# Fitting a nanobody to an excisionase family protein

How do you grip a surface where oily side chains sit among charges and loop backbone? Covering the oily parts sheds water, but any polar group buried along the way needs a new partner. That is the problem posed by this site on an excisionase family DNA binding protein from Sphingomonadales.

The target: MEKLSEDLLSGAEAAAEYAGVSRNIIYRLTASGEIPAIRKGRRIYYRKSAIERAFSTDGGNAVPANV

The starting nanobody: QVQLQESGGGLVQAGGSLRLSCAASGSDYLILGMGWYRQAPGKEREFVAGILRGGGTKYADSVKGRFTISRDNAKNTVYLQMNSLKPEDTAVYYCAVRAVDRVDLARGNPTLEYYWGQGTQVTVSS

In silico complex, binder last:
């Protein structure tokens, strides 16, 4: 129970604070599909784990094919 | 482009400590996550530790309690404090970052990119 609720961020403001970027950056990354969002009615949620996967370097062996 | 400069590697006796640093430069980029990987001879590169811009951290199980990652967002620099070092920690340590081009972000078409450093050798002797 506590672990599941600990993974959710309510709204883009909470996501921005967690990610260390502005809310506008969160909106742009959401619109582009770079971070997934959970929409429930008029509310938007983000998983901490999804932001971590998008923003972190630890996505496994995710090395760009051409850099 | 992002350029990464690692420093702080070297030779240390088992039980000792080292502090790695990695500075990221690239005025047109926003650095999101920063982290460290390592590769021992004959092994695949493995995740060591990562830190988000907002401060969230993650560690490989093999280093928890011994290594501490931190970052200075003003300097775009990530640090790895390595305590209680073991011979098994011997490897080349690579800095890695996740970044987005600020121009693409402003235009509404951001693409997240990975960048890697050249690596710094850490050798832990018995």
């Amino acid at each position: 129970m506590e672990k599941l609720s600990e993974d959710l961020l309510s709204g883009a403001e909470a996501a921005a604070e967690y990610a260390g970027v502005s809310r506008n950056i969160i909106y742009r990354l959401t619109a582009s599909g770079e971070i997934p969002a959970i929409r429930k009615g008029r509310r938007i949620y983000y998983r901490k784990s999804a932001i971590e996967r998008a923003f972190s370097t630890d996505g496994g062996n995710a090395v760009p094919a051409n850099v | 482009q992002v350029q990464l400069q690692e420093s702080g590697g070297g030779l240390v006796q088992a039980g000792g400590s080292l502090r790695l640093s990695c500075a990221a430069s690239g005025s047109d980029y926003l650095i999101l996550g920063m982290g460290w990987y390592r590769q021992a001879p004959g092994k695949e590169r493995e995740f060591v530790a990562g830190i988000l811009r907002g401060g969230g951290t993650k560690y490989a199980d093999s280093v928890k309690g011994r290594f501490t990652i931190s970052r200075d967002n003003a300097k775009n620099t990530v640090y790895l404090q390595m305590n209680s070092l073991k011979p098994e920690d011997t490897a080349v340590y690579y800095c890695a970052v996740r970044a987005v081009d600020r121009v693409d972000l402003a235009r509404g078409n951001p693409t997240l990119e990975y960048y890697w450093g050249q690596g710094t050798q850490v050798t832990v002797s018995s």

Numbering is sequential along each chain rather than following an antibody scheme. Every structure and verdict here is a computer prediction, with no bench measurement behind it. Each mutant changes the nanobody and is compared with the incumbent, the best design so far.

## 1. Position 54

Changing G to N at position 54 increases predicted affinity greatly. In CDR2, glycine's backbone hydrogen bond with the target's A19 gives way to a bond from asparagine to the backbone of neighboring Y18. The amide plausibly suits that polar edge, though CDR3 also gains contacts. This mutant becomes the incumbent.

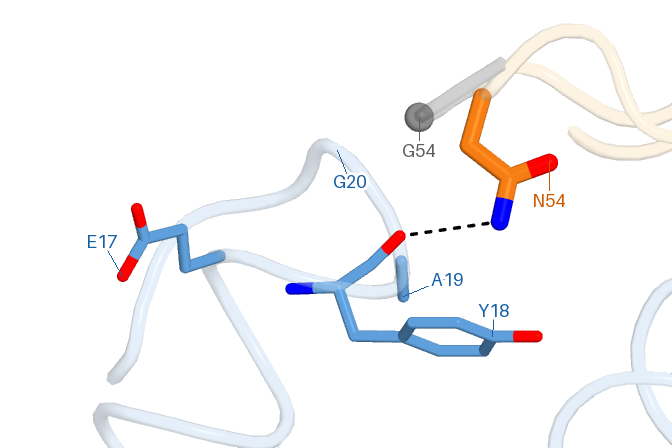
G to N at position 54 near the target's Y18 and A19, with the old side chain gray, the new one orange and target residues blue. The close-ups each come from a single predicted structure, whose polar contacts are dashed; the text follows the consensus of the predictions, so the two can differ.

## 2. Position 112

With L to P at position 112, the design ranks worse. This CDR3 leucine lies against the target's L29, E34, A54 and F55, whereas proline reaches only E34. Its short ring probably leaves the hydrophobic patch poorly covered.

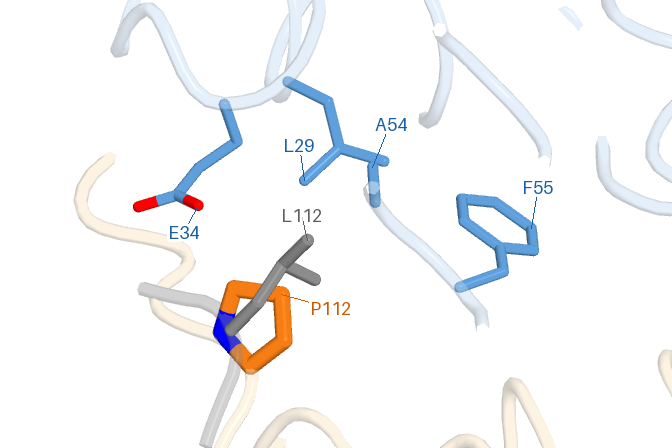
L to P at position 112, with the target's L29, E34, A54 and F55.

## 3. Positions 108, 110 and 114

Together, G to W at position 108, P to N at position 110 and Y to H at position 114 score below the incumbent. Tryptophan finds no lasting partner, and asparagine only grazes the target's R28, L29 and S32, where proline sat snugly. Histidine keeps the target's T57 but loses G59 and G60. Looser CDR3 packing may be responsible, but no single change can be blamed.

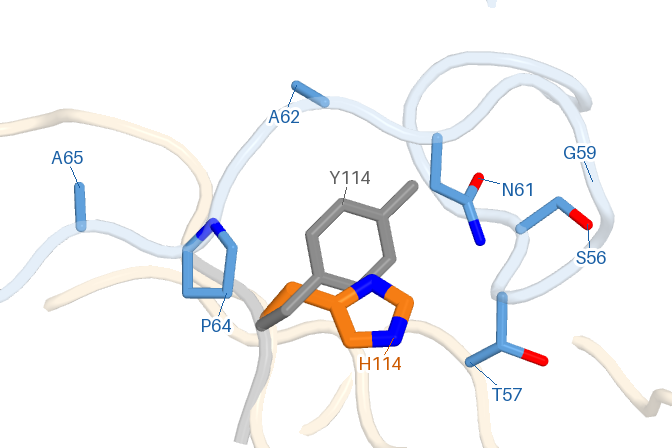
Y to H at position 114, near the target's T57, G59 and N61.

## 4. Position 98

R to K at position 98 is disfavored by the calculation. Like arginine, this CDR3 lysine bonds to the target's A54 backbone and rests on F55, and it adds a bond to the target's S56 backbone. The contacts do not explain the decline.

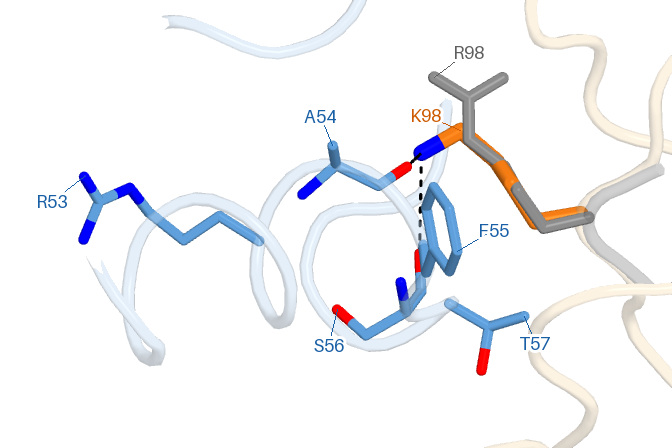
R to K at position 98, beside the target's A54, F55 and S56.

## 5. Positions 56, 98 and 114

Computed binding goes up with G to S at position 56, R to K at position 98 and Y to L at position 114. The CDR2 serine brushes the target's E52, lysine bonds to the backbone of the target's A54 and S56, and leucine retains tyrosine's contact with T57. Since lysine alone ranks worse, the gain seems to need one or both of its companions. All three changes carry forward.

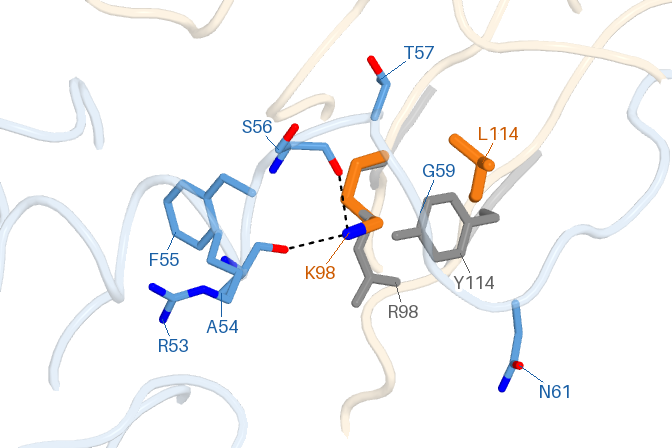
R to K at position 98 and Y to L at position 114, around the target's A54, F55, S56 and T57.

## 6. Positions 54, 56 and 114

Reverting N to G at position 54, S to G at position 56 and L to Y at position 114 ranks far worse. CDR2 trades its bond to the target's Y18 for the earlier one to A19, and position 56 no longer reaches E52. Tyrosine still meets the target's T57, but the binder's K98 loses its bond to the target's S56. The cost cannot be divided among the reversions.

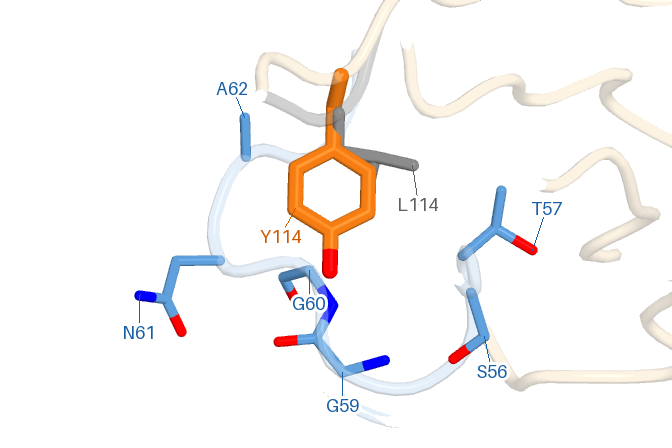
L to Y at position 114, near the target's T57, G59 and G60.

## 7. Position 52

L to I at position 52 leaves predicted affinity about level. Both isomers nestle against the target's E52, F55 and S56, as their similar size would suggest, although the binder's G33 loses a backbone bond with F55. Leucine stays in CDR2.

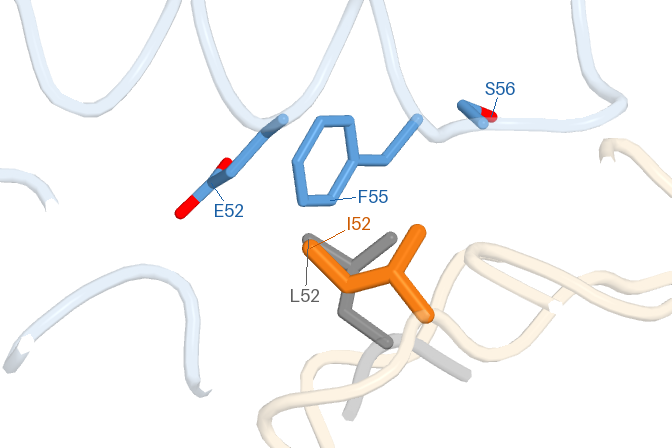
L to I at position 52, against the target's E52, F55 and S56.

## 8. Positions 54, 108 and 114

Predicted affinity decreases with N to M at position 54, G to Y at position 108 and L to F at position 114. Methionine leans on the target's Y18 but cannot replace asparagine's hydrogen bond. Tyrosine picks up the target's R28, and phenylalanine keeps T57. Meanwhile the binder's A106 loses its bond to R28, so the added bulk may merely rearrange contacts.

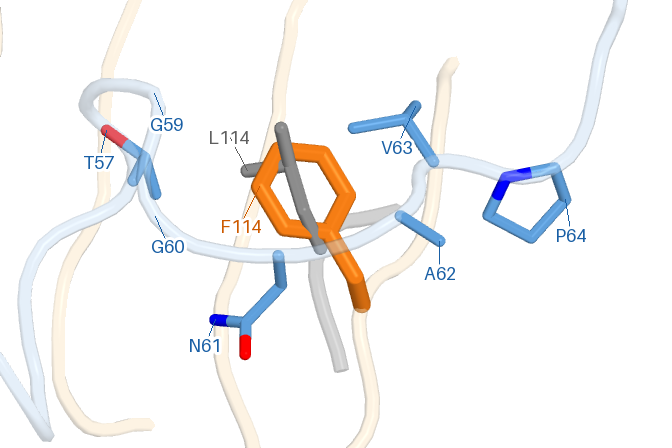
L to F at position 114, near the target's T57, G59 and N61.

## 9. Position 52

The calculation disfavors L to G at position 52. Leucine's contacts with the target's E52, F55 and S56 vanish, and the framework's Y37 and F47 lose contacts with the target's loop. Removing the side chain probably leaves a gap.

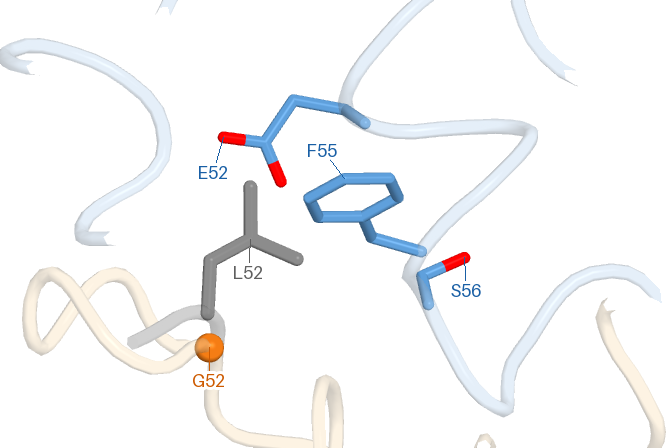
L to G at position 52, with the target's E52, F55 and S56.

## 10. Position 52

L to F at position 52 scores far below the incumbent. The ring touches the target's E52 and S56 but misses F55, and the framework again loses loop contacts. This spot appears to need a particular shape as well as hydrophobicity.

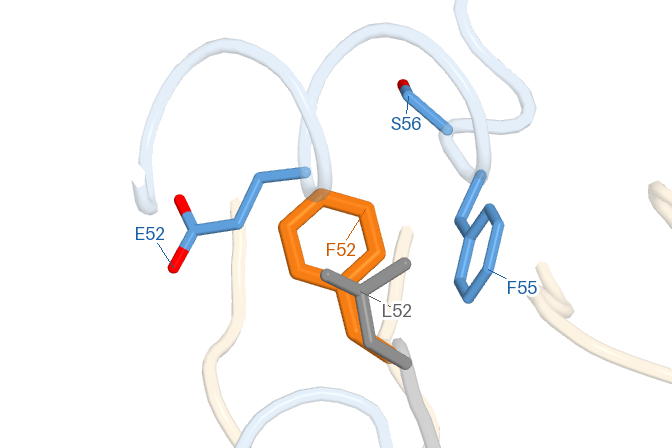
L to F at position 52, with the target's E52, F55 and S56.

## 11. Position 115

After Y to L at position 115, the ranking is essentially unchanged. Tyrosine has no stable partner here, and leucine only skims the target's V63, so this end of CDR3 seems to contribute little in this pose. Tyrosine remains.

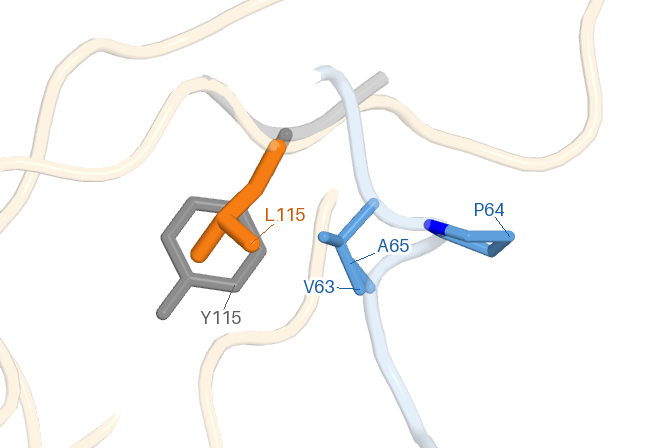
Y to L at position 115, near the target's V63, P64 and A65.

## 12. Positions 52, 98 and 115

Combining L to H at position 52, K to S at position 98 and Y to M at position 115 sends computed binding sharply down. The prediction settles on no reliable arrangement, so new contacts cannot be read. The replaced leucine and lysine both touch the target's F55 in the incumbent, and disturbing them together is a possible cause.

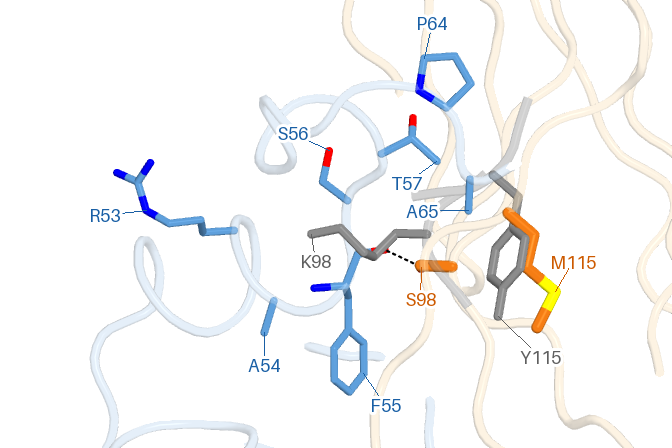
K to S at position 98 and Y to M at position 115, with the target's A54, F55, S56 and A65.

## 13. Positions 54, 102 and 112

N to G at position 54, R to L at position 102 and L to F at position 112 are jointly favored by the calculation. Glycine resumes its backbone bond with the target's A19, and L102 grazes the target's I25, where arginine had no steady partner.

F112 gives up leucine's contact with the target's F55 but spans L29, E34, A54, N61 and A62, and pairs backbones with V63. The ring may help gather the target's tail against the binder, though its effect is not isolated. All three changes enter the incumbent, so asparagine at 54 is evidently dispensable in this setting.

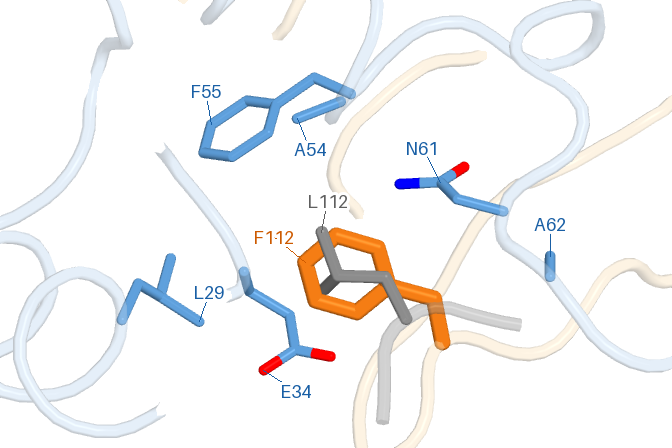
L to F at position 112, among the target's L29, E34, A54, N61 and A62.

## 14. Positions 108, 113 and 115

A mutant with G to S at position 108, E to I at position 113 and Y to T at position 115 ranks worse. Serine makes only glancing contacts, and isoleucine meets the target's A65 as glutamate does. Tyrosine now reaches the target's A65 and N66, but threonine keeps only A65, and the binder's W116 loses its bond to N66. A looser hold on the tail is a plausible explanation.

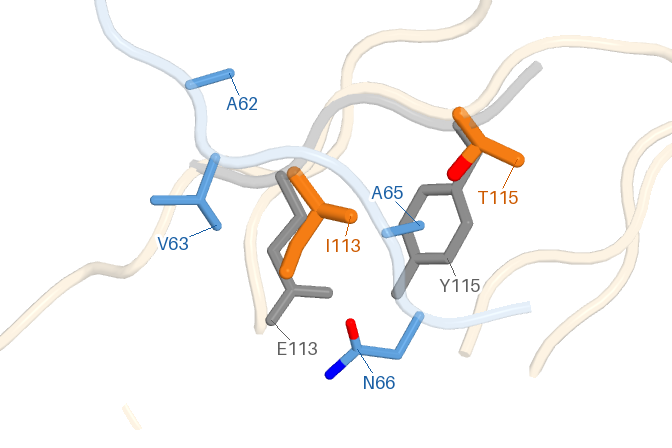
E to I at position 113 and Y to T at position 115, near the target's V63, A65 and N66.

## 15. Position 52

On the present incumbent, L to I at position 52 ranks better. Its partners remain the target's E52, F55 and S56, while the framework's F47 gains contact with the target's D58. Those contacts hardly explain why a previously neutral change now helps, but the altered background may matter. Isoleucine is kept.

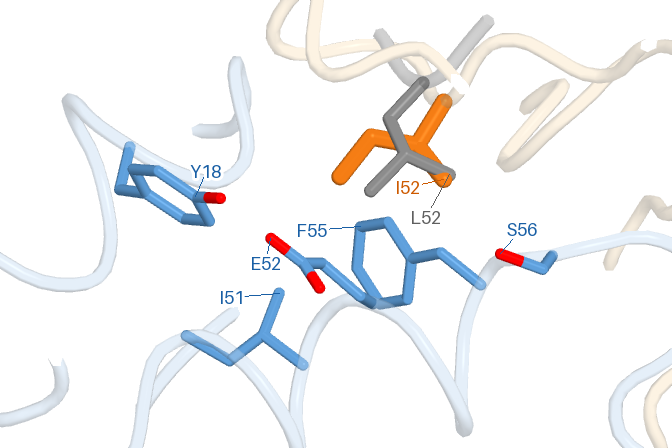
L to I at position 52, with the target's Y18, E52, F55 and S56.

## 16. Positions 32, 54 and 112

Predicted affinity decreases steeply with L to G at position 32, G to V at position 54 and F to W at position 112. No trustworthy pose emerges. The changes remove a CDR1 side chain that covers the target's F55, add branching beside A19 and enlarge the ring near L29. Any of these could be disruptive.

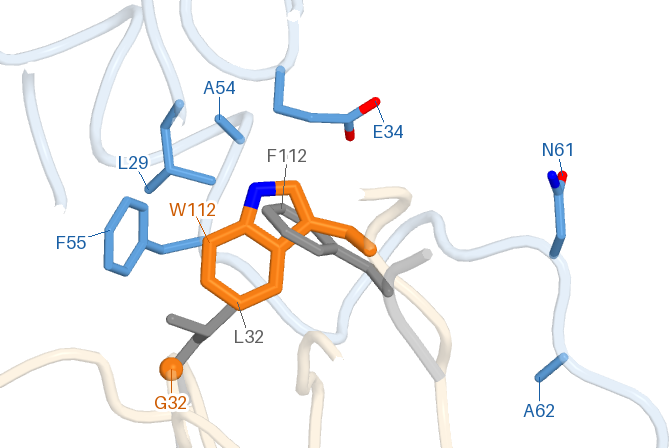
F to W at position 112 and L to G at position 32, with the target's L29, A54 and F55.

## What this target wants

The best design is mutant 15, which ranks far above the start and has a confidently predicted interface: QVQLQESGGGLVQAGGSLRLSCAASGSDYLILGMGWYRQAPGKEREFVAGIIRGGSTKYADSVKGRFTISRDNAKNTVYLQMNSLKPEDTAVYYCAVKAVDLVDLARGNPTFELYWGQGTQVTVSS

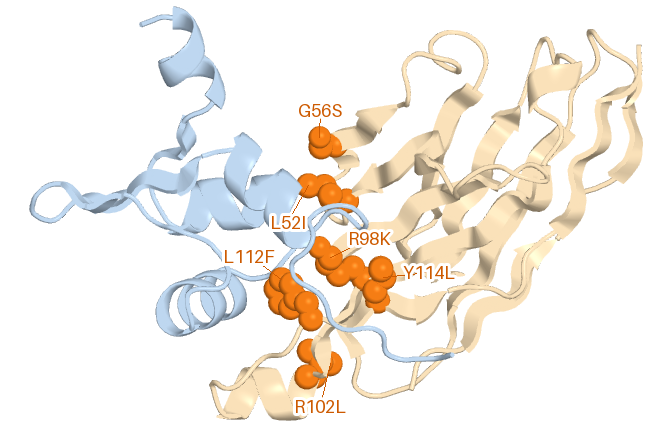
The final complex, with the target pale blue, the binder pale orange and side chains that differ from the start as orange spheres.

The predictions favor hydrophobic cover for the target's helices. Binder residues L32 and I52 meet F55, while L30 and L105 meet I25. Position 52 needs a medium aliphatic side chain, and 112 does well with leucine or, in the best combination, phenylalanine.

Polar partners surround this core. The binder's K98 bonds to the target's A54 and S56 backbone, though it is favored only alongside other changes. The binder's S56, Y37 and K58 engage the target's E52, T57 and D58 respectively, and binder residues 111 to 116 run along the target's tail. Position 54 bonds to target backbone as asparagine or glycine, depending on context.

The calculations argue against glycine or phenylalanine at 52 and proline at 112. Aromatics at 108 appear only in losing combinations, which is weaker evidence. Retest near misses too, since a change can rank differently once the rest of the interface shifts.